# A nanobody against Micromonospora Imm1

The target was the immunity protein Imm1 of a predicted polymorphic toxin system from Micromonospora, possibly a single domain of it. All structures and binding effects described here were inferred by computation, not observed in experiments.

Target sequence: MTYRIIWTGNNRVVSSVAEVDAALDEAATASVASLPVVVTVLPAGSEHLSPFDDDFPDSLEVGIGHPDRGFVRWMGDGGGYGYEPGLSPGPDGLRFDYGGQPVFPEPDELRVTPVATLQAVRDFISTGTRPAHLLWRTPMDAH

Starting nanobody: QVQLQESGGGLVQAGGSLRLSCAASGNTFGIAFMGWYRQAPGKEREFVAAILINGFALYADSVKGRFTISRDNAKNTVYLQMNSLKPEDTAVYYCASDRNGYWGQGTQVTVSS

Modelled complex:
Amino acid sequence: MTYRIIWTGNNRVVSSVAEVDAALDEAATASVASLPVVVTVLPAGSEHLSPFDDDFPDSLEVGIGHPDRGFVRWMGDGGGYGYEPGLSPGPDGLRFDYGGQPVFPEPDELRVTPVATLQAVRDFISTGTRPAHLLWRTPMDAH
Amino acid sequence: QVQLQESGGGLVQAGGSLRLSCAASGNTFGIAFMGWYRQAPGKEREFVAAILINGFALYADSVKGRFTISRDNAKNTVYLQMNSLKPEDTAVYYCASDRNGYWGQGTQVTVSS
Repeated sequence: MTYRIIWTGNNRVVSSVAEVDAALDEAATASVASLPVVVTVLPAGSEHLSPFDDDFPDSLEVGIGHPDRGFVRWMGDGGGYGYEPGLSPGPDGLRFDYGGQPVFPEPDELRVTPVATLQAVRDFISTGTRPAHLLWRTPMDAH
Repeated sequence: QVQLQESGGGLVQAGGSLRLSCAASGNTFGIAFMGWYRQAPGKEREFVAAILINGFALYADSVKGRFTISRDNAKNTVYLQMNSLKPEDTAVYYCASDRNGYWGQGTQVTVSS
């Protein structure tokens, strides 16, 4: 199955773990100055589908390029942020580049190491399912 | 909670152009996709276009090549440039975000032959 790896100014089609690793390494090193980056991973061939409808394919968003912390957001059924249970909440104010926009994940969204973040992408492109090596928190309620 | 406000609809002759805008306000953190549906009377709503915060665009086959979606992230606003309009494009156009349940009240586009 082929996927798109998308980050600021870039759109890369991948079909193997080796191609995924190369794209993520490029994203982590080629962003604006030394800023970590948000990368979107979605199935190729979904370019005519509505992302607002229930039949849109599952996708993953990850924060990469920071030496100590990343994040993994599930964009499919159930949603949520992945976390490693032994890892404390991350620092407040940690900045990622998301399409040229600064974003600041909450500390408990930063409970993933860089290694586990990269593994989440590899697992997703291999299985098409929410990565099983992480535990998951649901998105915060609107209340 | 997210509020979406559309503008820019109107009456135009076939072959003409319109530009729609949609501004998002409220708790907009984490919105990845914004875009547009349309619905003509007596028909099901139809996906038109969407754009990811990093600029990746999706288009329904029926509008590809004629419509262009763009996004100003600093303003949380998306735009739909509609060129070469046809009577078949007549509909109410609704803005949507990737947070389910959020869409605007719509703006009417009418294309006369």

Numbering runs sequentially along each chain, without an antibody scheme. The starting binder gathered F33, Y37, F47, A50 and A96 around the target loop bearing P51 and F52. Its CDR2 lay across target strand residues, including I6, T40 and Y98, and its Y59 formed a backbone hydrogen bond with target E47. Each step modified the current lead, the best design so far, and was compared with it.

## Around the target's P51–F52 loop

Step 1 changed D to F at position 98, in CDR3, and gave a far poorer predicted binder. The aspartate had only grazed target F52, and the variant could not be placed reliably, leaving no contacts to explain the drop.

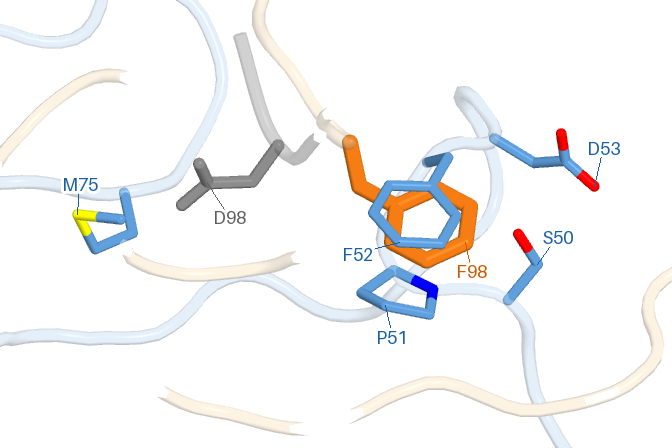
D to F at position 98, overlaid on the earlier pose near target F52, D53 and M75, with the old side chain gray, the new one orange and target residues blue. These views use one predicted model apiece and draw its polar contacts as dashes; the discussion ignores those that don't recur across predictions.

Step 2, L to Y at position 52 in CDR2, scored level with the current lead and was not kept. Leucine had touched target I6 and T40, whereas tyrosine touched only T40. The larger ring was apparently tolerated without adding anything.

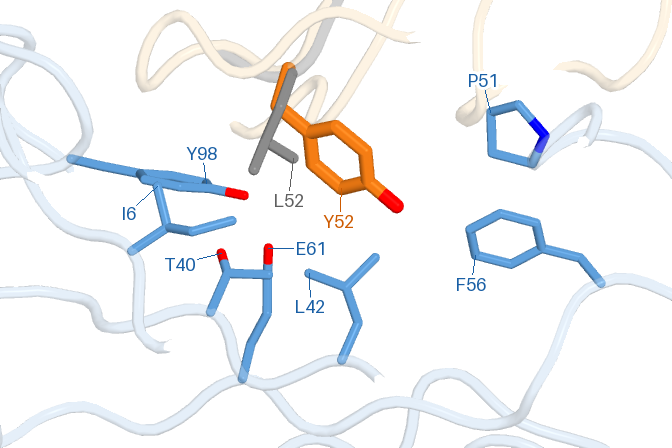
L to Y at position 52, with target I6, T40 and L42.

Step 3 substituted G to D at position 35, in CDR1, and scored far below the current lead. Glycine had lain just within reach of target F52, and the variant had no dependable binding mode. A charged side chain may fit badly so close to that ring.

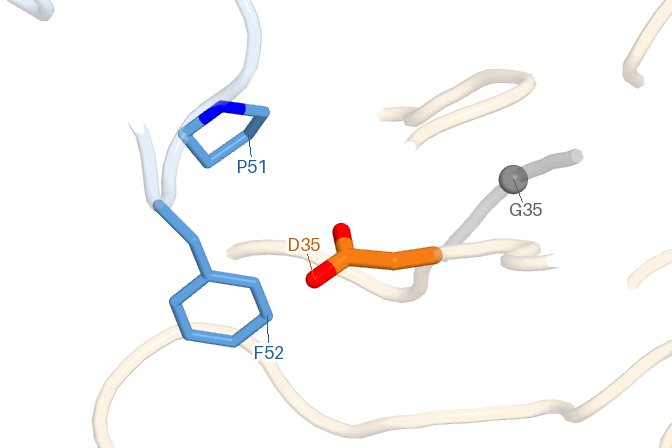
G to D at position 35, beside target P51 and F52.

## CDR2 and the flanking loops

Step 4, L to F at position 58 in CDR2, produced a better predicted binder. Phenylalanine retained leucine's contacts with target E47, P51 and F56 and added L42 and S46. Its broad face probably covered this partly hydrophobic patch more fully, although a few contacts elsewhere were lost. It became the current lead.

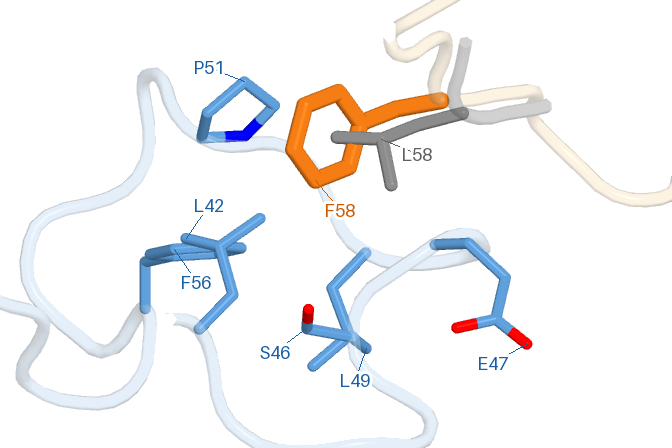
L to F at position 58, among target L42, S46, E47, P51 and F56.

Step 5 combined L to F at position 52 with F to W at position 58, and the pair scored far below the current lead. Binder L52 had been brushing target T40, while F58 covered the patch just described. No trustworthy complex emerged. Two larger rings may have crowded the interface, but neither could be blamed individually.

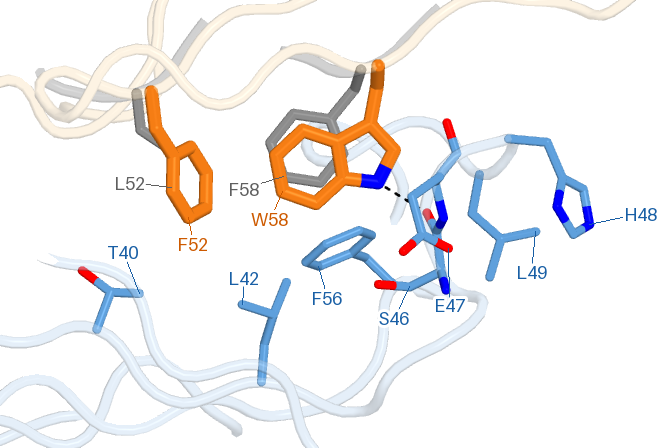
L to F at position 52 and F to W at position 58, with target T40, L42, E47 and F56.

In step 6, N to V at position 27, in CDR1, accompanied F to W at position 58, leaving predicted binding about unchanged. Position 27 lost its faint contact with target A142. Tryptophan gave up target L42 and S46 but reached H48 and hydrogen-bonded to the L49 backbone, and the binder shifted. Tryptophan could thus be accommodated, which suggested that step 5 suffered from the position 52 substitution or the combination. The current lead stayed.

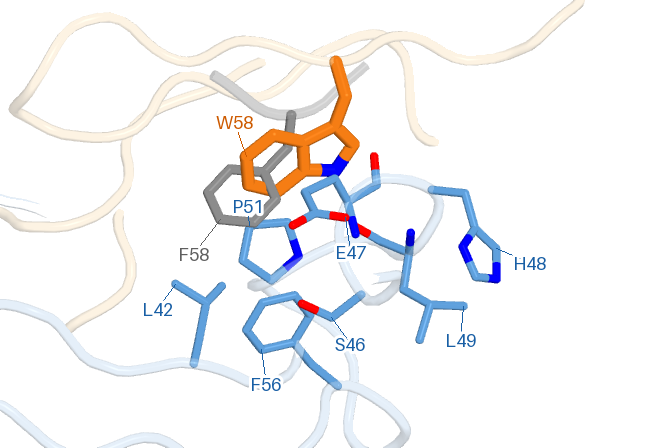
F to W at position 58, with target E47, H48, L49 and P51.

Step 7 changed F to V at position 56, in CDR2, and the result was a much poorer predicted binder. The ring had spanned target R4, I6, L42 and E47, but valine reached only I6. It was probably too short to bridge these residues.

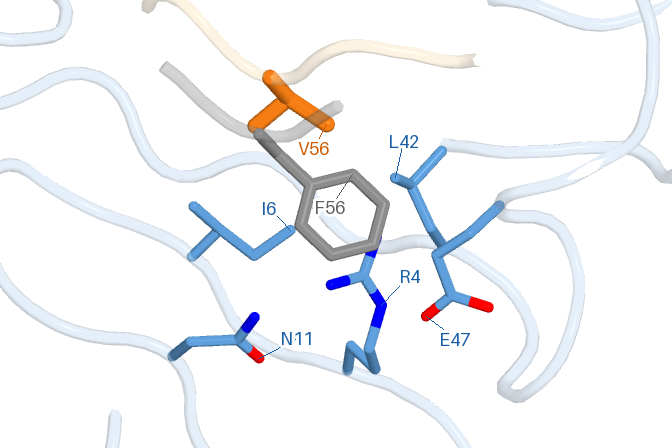
F to V at position 56, with target R4, I6, L42 and E47.

Step 8, D to W at position 98, scored below the current lead. Aspartate had marginal contacts with target F52 and R73. Tryptophan lay against F52 and M75 and hydrogen-bonded to the P51 backbone. However, binder Y37 lost its hydrogen bonds to target S50 and D53, and binder F33 left F52. The bulky ring seemed to disturb more than it contributed.

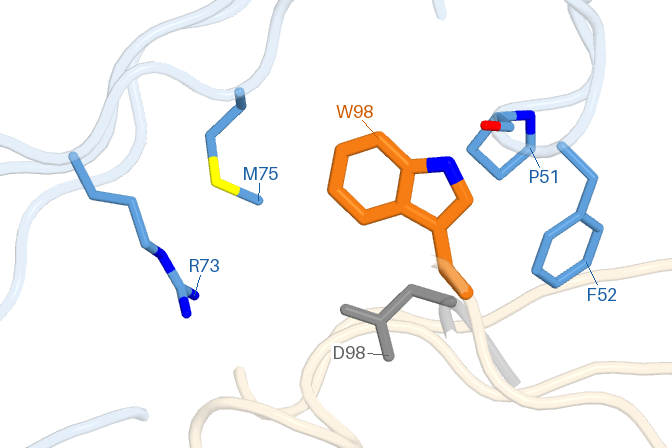
D to W at position 98, near target P51, F52, R73 and M75.

## The target's strands and the F52 pocket

Step 9 substituted N to E at position 54, in CDR2, giving a far better predicted binder. Asparagine had hydrogen-bonded to target T40 and touched Y98. Glutamate did both, also lay along I6, W7 and T8, and formed a backbone-to-backbone hydrogen bond with G9. Its extra length plausibly seated the loop against the strand, outweighing the nearby negative charge of target E61. This became the current lead.

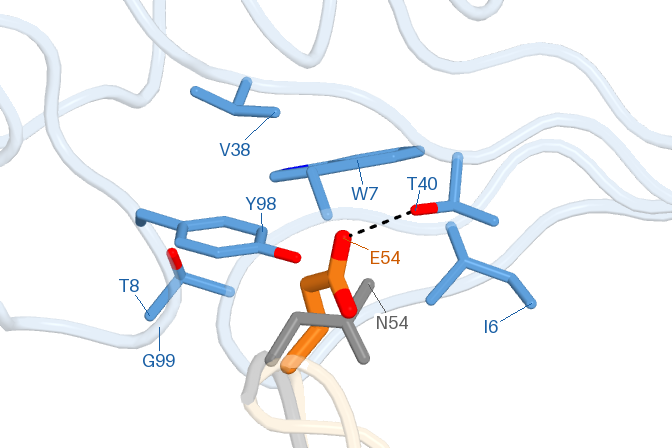
N to E at position 54, with target I6, W7, T8, T40 and Y98.

Step 10 paired G to P at position 35 with A to L at position 96, in CDR3, and scored far below the current lead. Both original residues had bordered target F52, and the variant lacked a credible placement. Proline may have distorted the backbone, or leucine may have crowded the ring.

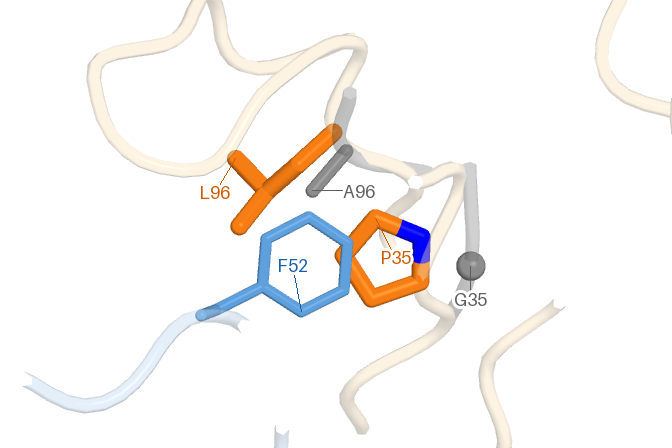
G to P at position 35 and A to L at position 96, overlaid on the earlier pose beside target F52.

Step 11, A to I at position 96, made no appreciable difference to predicted binding and was not retained. Isoleucine touched target F52 just as alanine had, so there appeared to be room for a branched side chain.

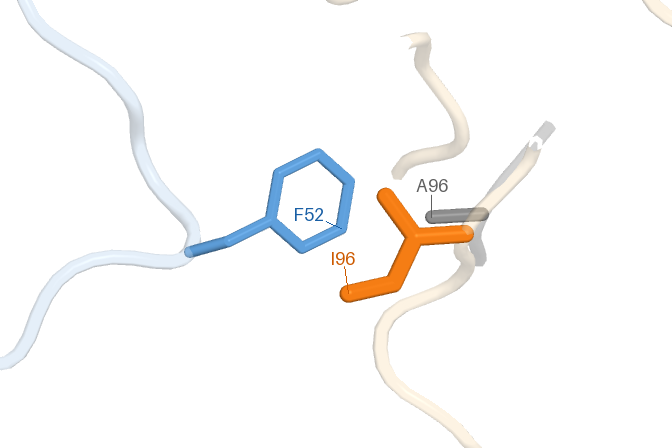
A to I at position 96, next to target F52.

Step 12 made G to N at position 30, in CDR1, and E to N at position 54, yielding a far poorer predicted binder. Position 30 lost its slight contacts with target Y98 and V103. Position 54 retained T40 and Y98 but let go of the stretch from I6 to G9. Given step 9, that reversal probably explained much of the drop.

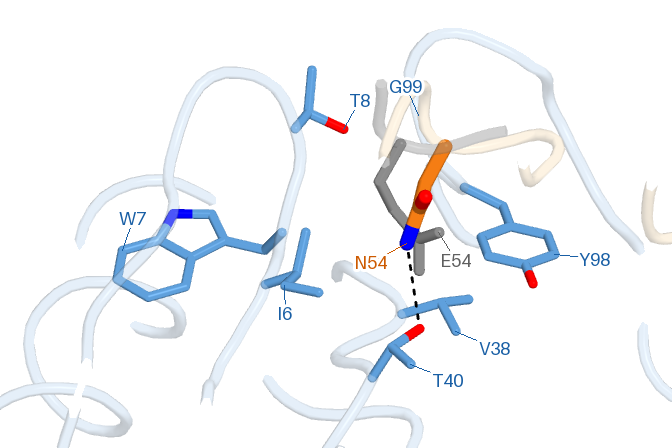
E to N at position 54, with target I6, W7, T8, T40 and Y98.

With F to M at position 56 and F to L at position 58, step 13 scored below the current lead. Methionine kept target I6 and gained L42 but lost R4, N11 and E47, while leucine lost L42 and S46. Their separate effects were unresolved, though the result agreed with steps 4 and 7 in favoring rings here.

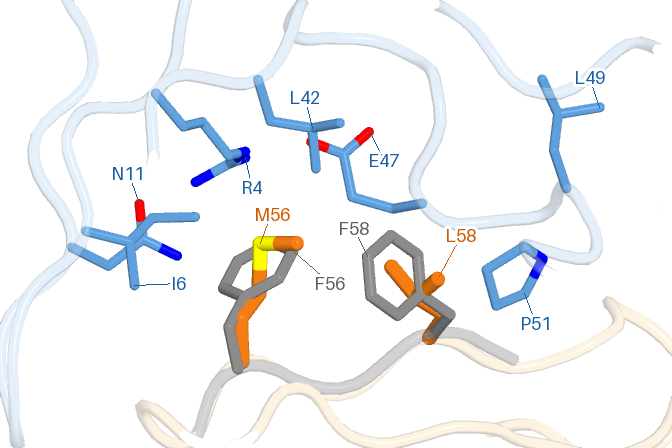
F to M at position 56 and F to L at position 58, with target R4, I6, N11, L42 and E47.

Step 14, M to L at position 34 in CDR1, scored on a par with the current lead, which was retained. Both residues only skirted target F52, consistent with a minor role at the interface.

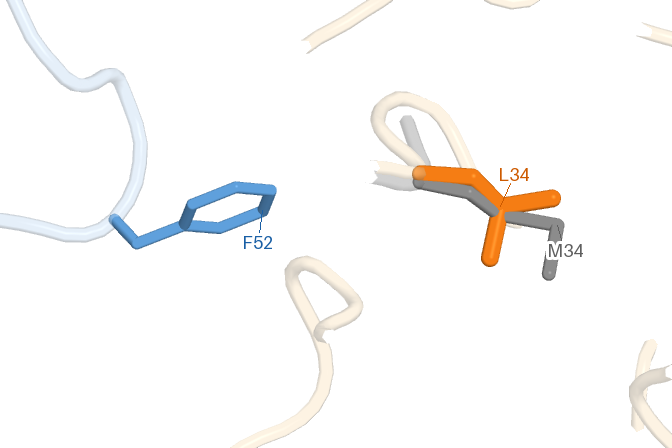
M to L at position 34, near target F52.

Step 15 changed E to I at position 54 and scored far below the current lead. Isoleucine touched target I6, W7, T40 and Y98, but the T8 contact and the hydrogen bonds to G9 and T40 disappeared. Hydrophobic contact alone seemed insufficient here.

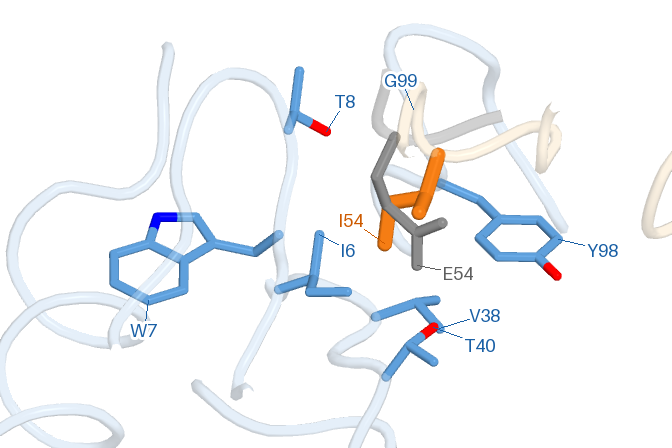
E to I at position 54, with target I6, W7, T8, T40 and Y98.

Step 16, A to V at position 96 with S to T at position 97, both in CDR3, gave a better predicted binder and became the current lead. Valine still rested against target F52, threonine remained peripheral to it, and binder A50 gained contact with the ring. A snugger fit was possible, but the contacts did not clearly explain the gain or assign it to either substitution.

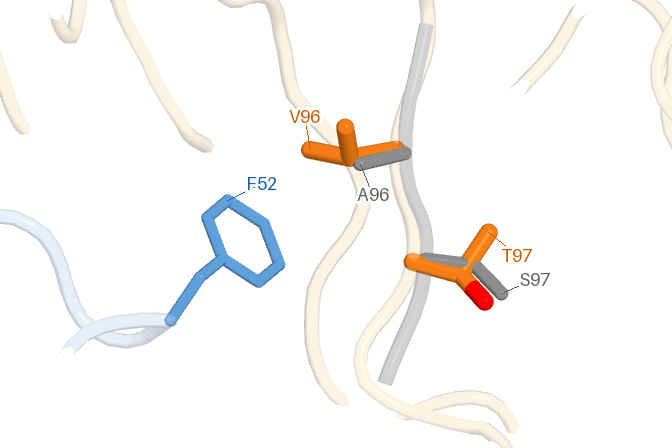
A to V at position 96 and S to T at position 97, beside target F52.

## The whole interface

The best design overall carried N to E at position 54, L to F at position 58, A to V at position 96 and S to T at position 97. It was a far better predicted binder than the start, with a confidently modelled interface.

Final nanobody: QVQLQESGGGLVQAGGSLRLSCAASGNTFGIAFMGWYRQAPGKEREFVAAILIEGFAFYADSVKGRFTISRDNAKNTVYLQMNSLKPEDTAVYYCVTDRNGYWGQGTQVTVSS

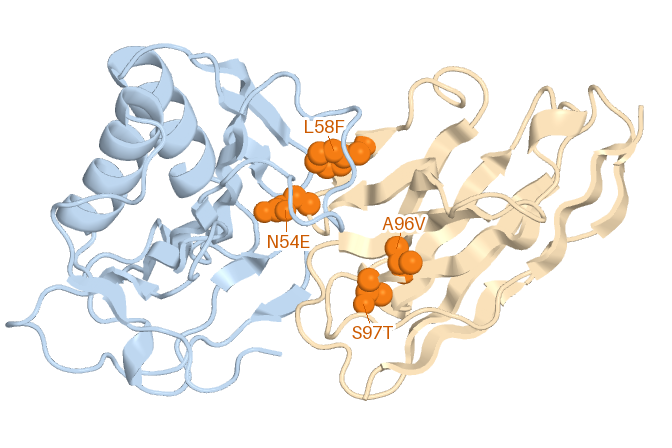
The final complex, with the target pale blue, the binder pale orange and side chains that differ from the start as orange spheres.

The predictions favored a binder that gripped both the target's strands and its P51–F52 loop. On the strand side, they preferred a long, hydrogen-bonding glutamate at binder position 54, with phenylalanines at 56 and 58 covering the surface from target R4 and I6 to E47 and F56. Around the loop, the model relied on binder F33, Y37, F47 and A50, whose importance went untested, and favored valine at 96 together with threonine at 97.

The predictions argued against asparagine or isoleucine at binder position 54, a small side chain at 56, aromatic rings at 98 and aspartate at 35. They also disfavored proline at 35 paired with leucine at 96, and enlarging 52 and 58 together.